The target is an RHS repeat domain-containing protein from Gammaproteobacteria.

Target sequence: GQVTAVTYPDGLRSSREYDETGRRTAETSRSGETTRYSYDDPASELPTGIQDATGSTKQMAWSRYGQLLAFTDCSGYTTRYEYDRYGQQ

Starting nanobody, numbered sequentially along the chain: QVQLVESGGGLVQAGGSLRLSCTASGYIEEIHIEAWYRQAPGKERELVAAIIPDDLLVYADSVKGRFTISRDNTKNTVSLQMDSLKPEDTAVYYCNAVELPNSSRPLQPFWGQGTQVTVSS

Folding the sequences together gives this model.
């Protein structure tokens, strides 16, 4: 994995980590808080998991056209999304 | 309720540039995803670019290096800068926002009405 970093005028830093295909796997803010991204589909750059700085995890399922189909919060509750087809009828 | 209004579409020559803007009226209280989709005649609506929390930018392979998605939080505006346009970029472009709640409930995404982008050779 690759890491990039930015140092601000006050001496604080932010950084990002990437997997071998260039997808972002982590981002650390100037305050030291890290968000992590995971990817279940090797052909997709859409994350299927997010973990925030508290360790709380969320999950996402995507259609083949990149539409969010389901979101599961850190308590395990799942929201499903209905898509209307504008201009198709 | 959130209303999304797109602007910036039009007719442009191949190799040219356009900047699409999407302004939200109202307030999205949940953590959310903001995105641009496009739909060409006879094709499914497909993702072009998205901003995923916290500020992760994702692009369709066909637009990488040519399109840039950005957000101006002071104006509630999400923009899509489209450079090096090709005829295959011709489509109706739709602004989209999706709430990510802390509890289970059925939701519908917010959509704009769409703006036509036509790229001539």
């Amino acid at each position: 994995g690759q890491v990039t970093a930015v140092t601000y005028p006050d001496g604080l830093r932010s950084s990002r980590e990437y997997d071998e295909t260039g997808r972002r796997t982590a981002e650390t803010s100037r305050s030291g808080e890290t968000t992590r991204y995971s990817y279940d589909d090797p052909a997709s750059e859409l994350p299927t998991g997010i973990q925030d700085a508290t360790g709380s995890t969320k999950q996402m399922a995507w259609s083949r056209y990149g539409q969010l189909l389901a979101f599961t919060d850190c308590s395990g509750y799942t929201t499903r999304y209905e898509y209307d087809r504008y201009g198709q009828q | 309720q959130v209303q999304l209004v797109e602007s910036g579409g039009g007719l442009v020559q191949a190799g040219g540039s356009l900047r699409l803007s999407c302004t939200a009226s109202g307030y999205i209280e949940e953590i959310h995803i903001e995105a641009w989709y496009r739909q060409a005649p006879g094709k499914e609506r497909e993702l072009v670019a998205a901003i995923i929390p916290d500020d992760l930018l994702v692009y369709a392979d066909s637009v990488k290096g040519r399109f840039t998605i950005s957000r101006d939080n002071t104006k509630n505006t999400v923009s899509l800068q489209m450079d090096s346009l090709k005829p295959e970029d011709t489509a109706v472009y739709y602004c989209n926002a999706v709430e990510l709640p802390n509890s289970s409930r059925p939701l519908q995404p917010f959509w704009g009405q769409g703006t036509q982008v036509t790229v001539s050779s």

All structures here were modelled, so every effect on binding is a prediction rather than a measurement.

The first round tested P53I in the nanobody's CDR2, where the proline's backbone had formed a hydrogen bond with target Y37. Predicted affinity increased, and this variant became the parent sequence. The isoleucine only grazed target I50, but binder D55 gained salt bridges to target R16 and R24, while binder D54 lost its backbone bond to target Y37. Removing the rigid proline may have let the loop settle more favorably.

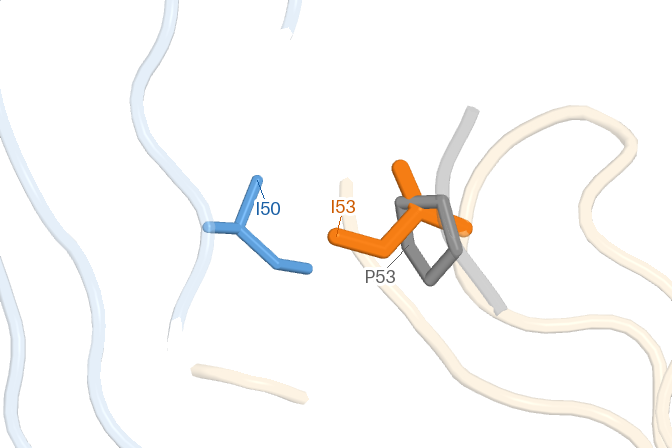
P53I near target I50, with the old side chain in gray, the new one in orange and target residues in blue. Each close-up shows one of several predicted models, with close polar atoms joined by dashes; the text goes by what most predictions agree on, which may be fewer bonds.

Round 2 combined I52W+L100Y+N102R. In CDR2, I52 had packed against target P47 and W62; in CDR3, L100 had rested on target F71, and N102 had brushed target D73 and Y77. The variant was a far poorer predicted binder and was dropped. It could not be placed reliably on the target, leaving no contacts to interpret. Tryptophan may have been too bulky for position 52, but no single substitution could be blamed.

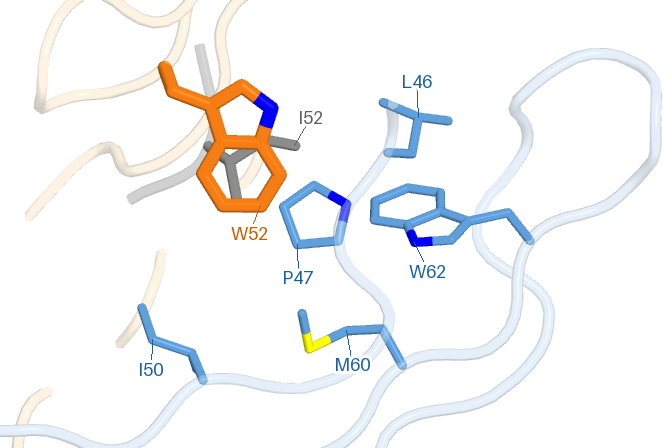
I52W beside target L46, P47, I50, M60 and W62.

Next came L56I+S104K+L107A. CDR2 residue L56 had lain against target R24, Y37 and P47, while in CDR3, S104 had touched target Y77 and L107 had covered target T79 and Y81. Predicted affinity decreased sharply, so the parent sequence stayed. Again no dependable binding orientation emerged. Altered branching, an added charge and a shortened side chain had arrived together, and their effects could not be separated.

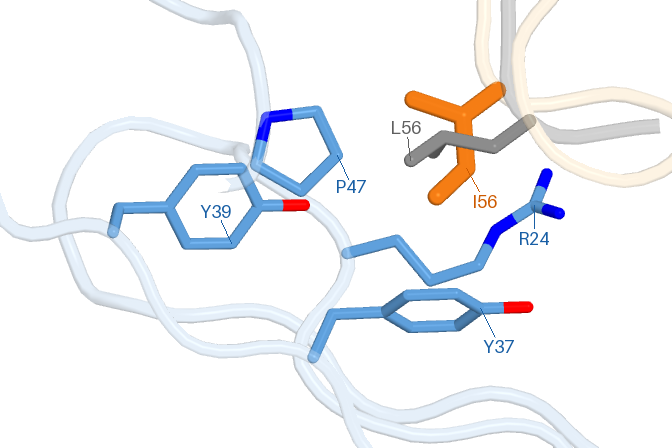
L56I with target R24, Y37, Y39 and P47.

Round 4 made the single substitution P109M, at a CDR3 proline that had packed against target Y83. It was predicted to be tolerated, without enough benefit to be kept. The methionine reached target L68 and the nanobody shifted. Binder L107 gained target F71, but binder I52 left target W62 and binder V98 left target Y81, so gains and losses seemed to cancel.

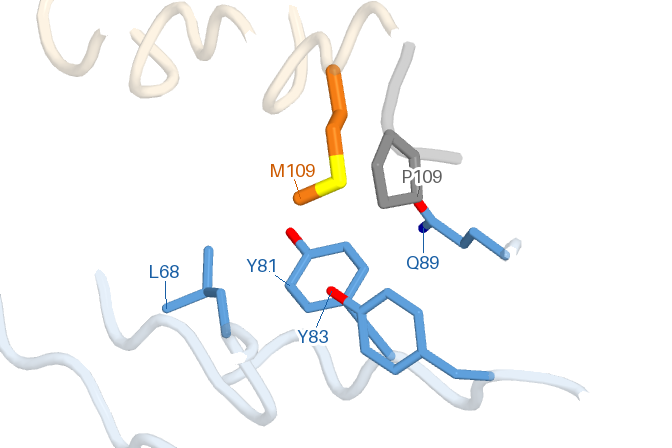
P109M among target L68, Y81, Y83 and Q89.

R105N replaced a CDR3 arginine that had made only glancing contact with target T79. The modelled interaction got weaker, and the substitution was discarded. The asparagine found no stable partner. Elsewhere in the loop, binder V98 and E99 lost their hold on target Y81, and binder P101 came away from target T79, suggesting an indirect effect on how CDR3 lay.

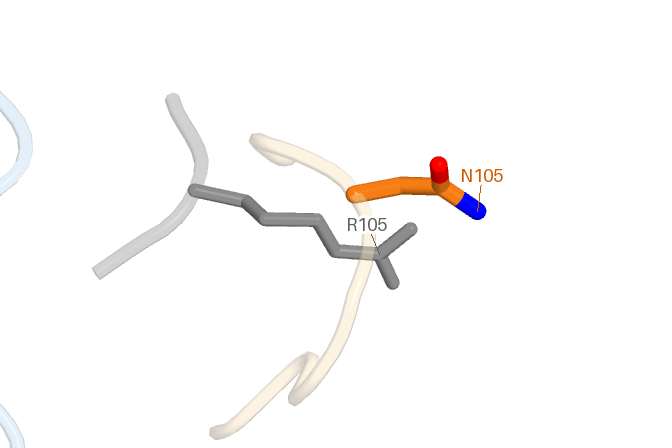
R105N, with the earlier binder overlaid on the new pose and no target residue near enough to draw.

Round 6 tested H32I+L107A+P109M. H32 in CDR1 had had no consistent target contact, whereas in CDR3, L107 had packed against target T79 and Y81, and P109 against target Y83. The combination was predicted to be advantageous and became the parent sequence. I32 now met target F71, A107 still touched target T79, and M109 spread across target L68, Y81 and Y83. Binder I33 also reached target L68, and framework residues Q39 and R45 bonded to the backbone of target Y86.

The smaller alanine may have left room for methionine on target Y81, while isoleucine added a nonpolar contact. Since P109M alone had been neutral and L107A had appeared in a much poorer predicted binder, their value probably depended on the accompanying substitutions.

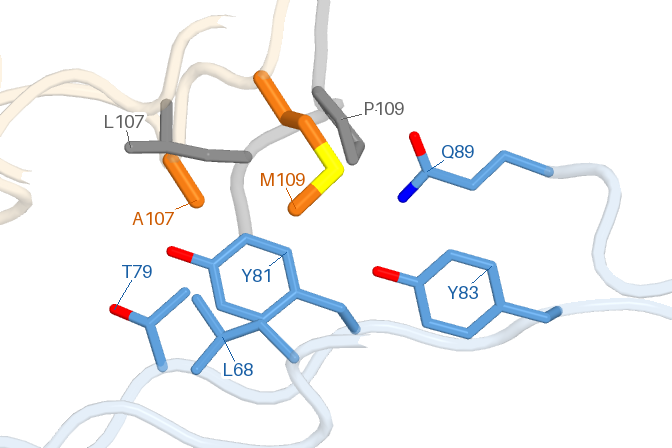
P109M and L107A with target L68, T79, Y81, Y83 and Q89.

D55S+L100Y followed. In the parent sequence, CDR2 residue D55 had made a backbone hydrogen bond to target R24, and CDR3 residue L100 had leaned on target F71. The modelled interaction got stronger, and both substitutions were carried forward. S55 hydrogen-bonded to target R24 and E27, and Y100 contacted target K58, F71 and D73. Binder I53, P106 and A107 also gained packing against the target.

A neutral hydroxyl can serve both a basic and an acidic neighbor, which plausibly suited position 55, and tyrosine offered a broader surface than leucine. Either or both could have supplied the gain. The result also suggested that L100Y alone had not caused the outcome of round 2.

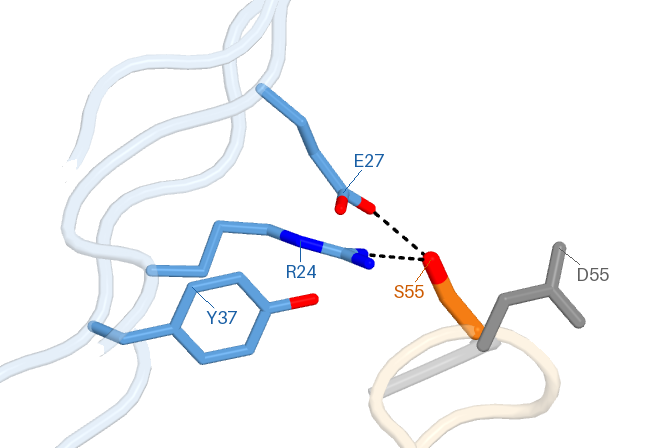
D55S next to target R24, E27 and Y37.

Round 8 paired I33V+M109L. I33 in CDR1 had packed against target W62 and L68, and M109 in CDR3 against target L68 and Y81. Predicted affinity decreased, and neither substitution was retained. V33 only skimmed target W62, and L109 kept target Y81, but both had lost target L68. The shorter side chains apparently left this hydrophobic patch less well covered.

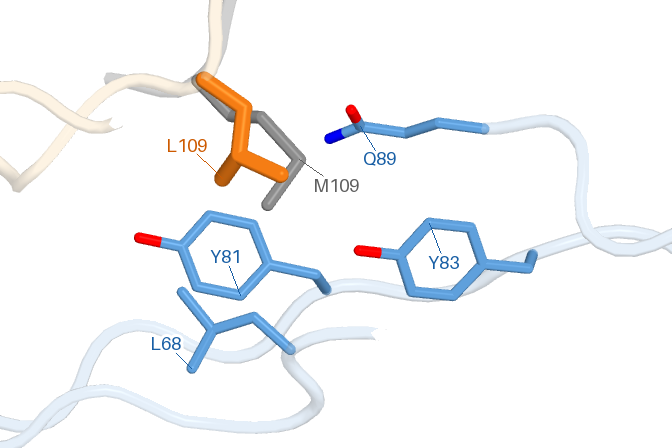
M109L with target L68, Y81, Y83 and Q89.

E34M+S104R+M109Q came next. CDR1 residue E34 had lacked a steady partner; in CDR3, S104 had lightly touched target D73, S75 and Y77, and M109 had lain on target L68 and Y81. Predicted affinity was about the same, leaving the parent sequence in place. M34 remained unengaged, and R104 merely brushed target S75. Q109 kept its packing on target Y81 and hydrogen-bonded to target Y83 and Q89. Those bonds may have compensated for positions 33 and 109 both losing target L68.

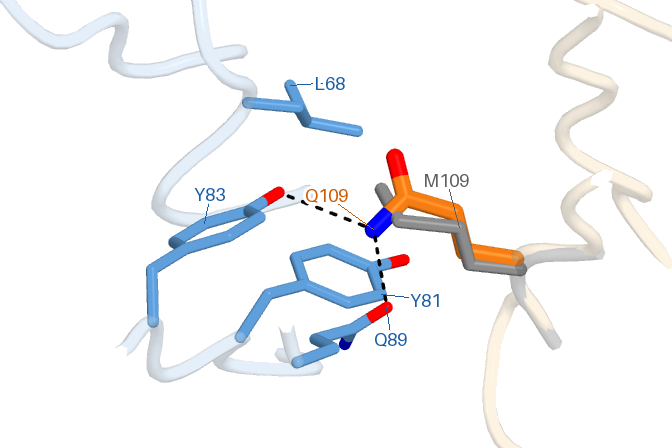
M109Q beside target L68, Y81, Y83 and Q89.

Round 10 introduced L56R+V98I+S104I. L56 in CDR2 had sat against target R24, Y37 and P47; in CDR3, V98 had contacted target L68, and S104 had been loosely beside target D73, S75 and Y77. The set was predicted to be severely damaging and was rejected. R56 gained a hydrogen bond to target Y39, but lost target P47 and brought its positive charge close to target R24. I98 added target Y81, while I104 had no lasting contact. The nanobody shifted, and its framework lost hydrogen bonds to target Q67 and Y86. Repulsion at position 56 was a plausible cause, though it was not tested separately.

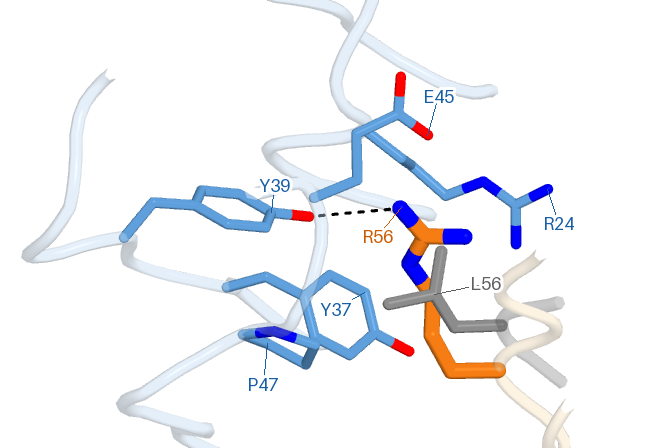
L56R among target R24, Y37, Y39, E45 and P47.

I33V was then tried alone, at the CDR1 position that had spanned target W62 and L68. The result was a poorer predicted binder, which was set aside. Valine made only faint contact with target M60 and W62, and binder P106 and A107 lost contacts with the target too. Isoleucine's extra carbon seemed necessary to fill this site. I33V could therefore have explained round 8 without any harm from M109L.

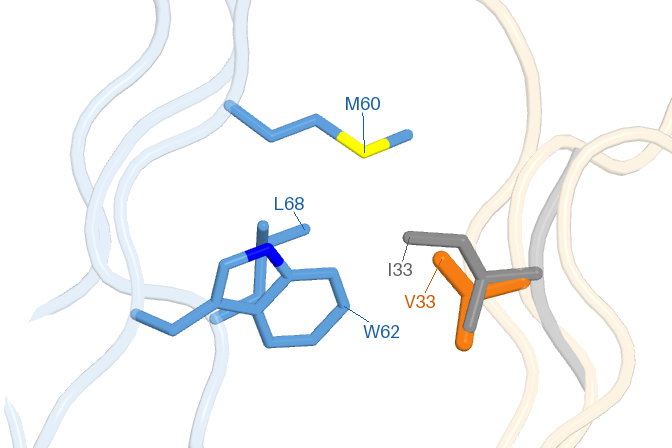
I33V near target M60, W62 and L68.

Round 12 placed S103D+P106D in CDR3, where S103 had grazed target D73 and P106 had packed against target Y77. The modelled interaction was essentially unchanged, and the pair was not adopted. D103 had no regular partner, while D106 hydrogen-bonded to target Y77 and binder Y100 to target D73. Hydrogen bonds at an exposed edge compete with water, which may explain why they added little.

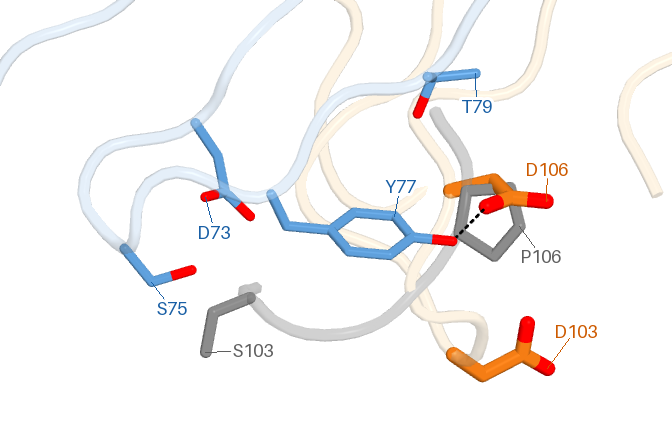
P106D and S103D with target D73, S75, Y77 and T79.

I53V shortened a CDR2 side chain that had come to rest against target Y37 and I50. It was predicted to be tolerated, and the parent sequence kept its isoleucine. Valine preserved the contacts with both residues, so the additional carbon appeared dispensable here.

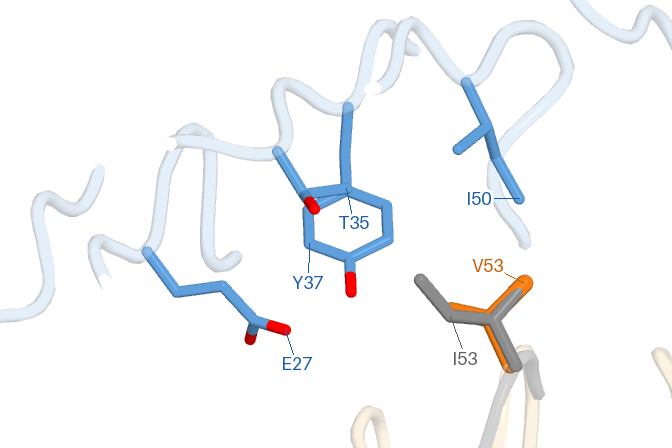
I53V with target E27, T35, Y37 and I50.

Round 14 made the same exchange one position earlier, I52V, where isoleucine had packed against target P47 and W62. Predicted affinity decreased, and the variant was dropped. Valine retained target P47 but no longer reached W62, and binder I53 lost target Y37. As at position 33, full contact with the tryptophan seemed to require the longer side chain.

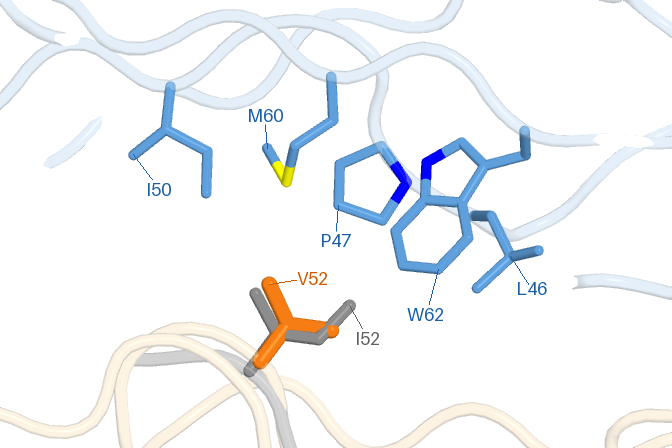
I52V beside target L46, P47, I50, M60 and W62.

S55D+Y100R changed the CDR2 serine that had bonded to target R24 and E27, and the CDR3 tyrosine that had covered target K58, F71 and D73. The modelled interaction got weaker, so serine and tyrosine stayed. D55 formed salt bridges with target R16 and R24 but lay near the negative E27. R100 paired with target D73 but approached the positive K58 and lost F71. Each charge thus met repulsion as well as attraction, which, with the lost aromatic packing, may have outweighed the salt bridges.

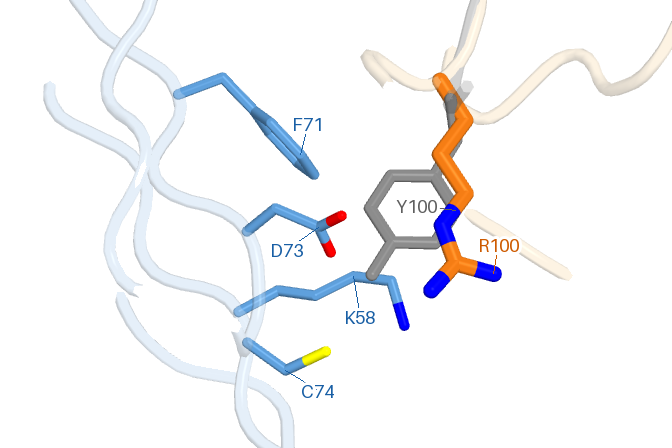
Y100R among target K58, F71, D73 and C74.

Round 16 tested R105M in CDR3, where the arginine had only brushed target Y77 and T79. Predicted affinity held steady, and the substitution was not kept. Methionine made similarly light contact with target Y77. Set beside R105N, this hinted that a long side chain mattered more than a positive charge, although the two were tested in different parent sequences and the sparse contacts did not explain the difference.

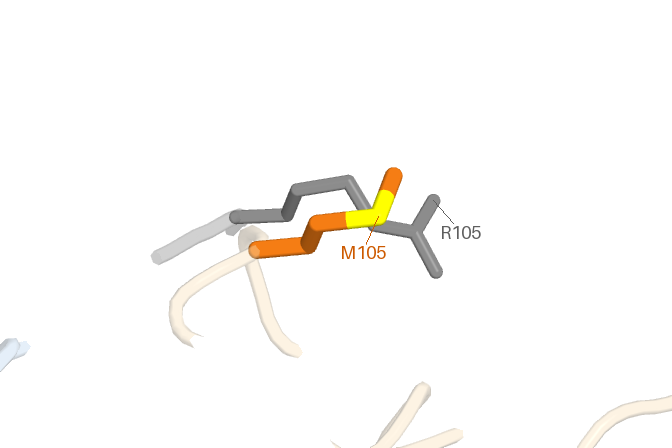
R105M, with no target residue close enough to be shown.

The best design was the one from round 7, carrying H32I+P53I+D55S+L100Y+L107A+P109M. It was a far better predicted binder than the starting nanobody, with a confidently modelled interface.

Final sequence: QVQLVESGGGLVQAGGSLRLSCTASGYIEEIIIEAWYRQAPGKERELVAAIIIDSLLVYADSVKGRFTISRDNTKNTVSLQMDSLKPEDTAVYYCNAVEYPNSSRPAQMFWGQGTQVTVSS

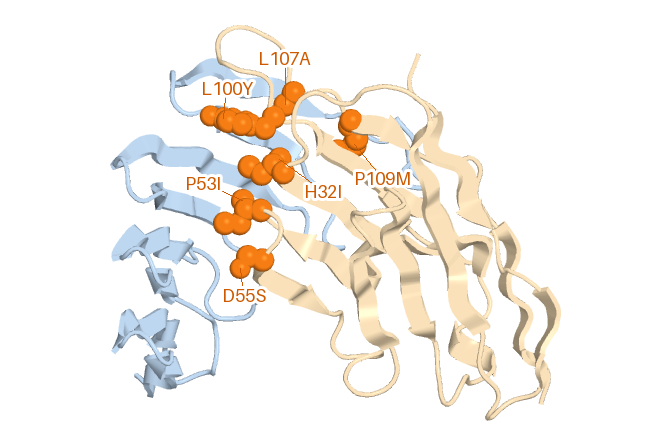
The whole final complex, with the target in pale blue, the binder in pale orange and the side chains that differ from the start as orange spheres.

Overall, the predictions favored well-fitted nonpolar side chains on this target's hydrophobic patches. The clearest preferences were for isoleucine at binder positions 33 and 52, both against target W62, whereas position 53 accepted isoleucine or valine against target Y37 and I50. Around target F71, the best design used I32, an aromatic Y100 and a small A107. Position 109 covered target L68 and Y81 with methionine, with glutamine a possible alternative. Binder L56 against target R24, Y37 and P47 looked worth preserving, though it was never changed alone. Framework residues Y37, Q39, R45 and L47 supplied hydrogen bonds to the target loops around G66 and Y86.

Where the target placed opposite charges together, at R24 and E27 or at K58 and D73, the predictions favored uncharged, hydroxyl-bearing partners such as binder S55 and Y100. They argued against shortening binder positions 33 or 52, against asparagine at 105 and, less conclusively, against tryptophan at 52 or arginine at 56. Added charges at binder positions 103, 104 and 106 brought no predicted gain in the combinations tried.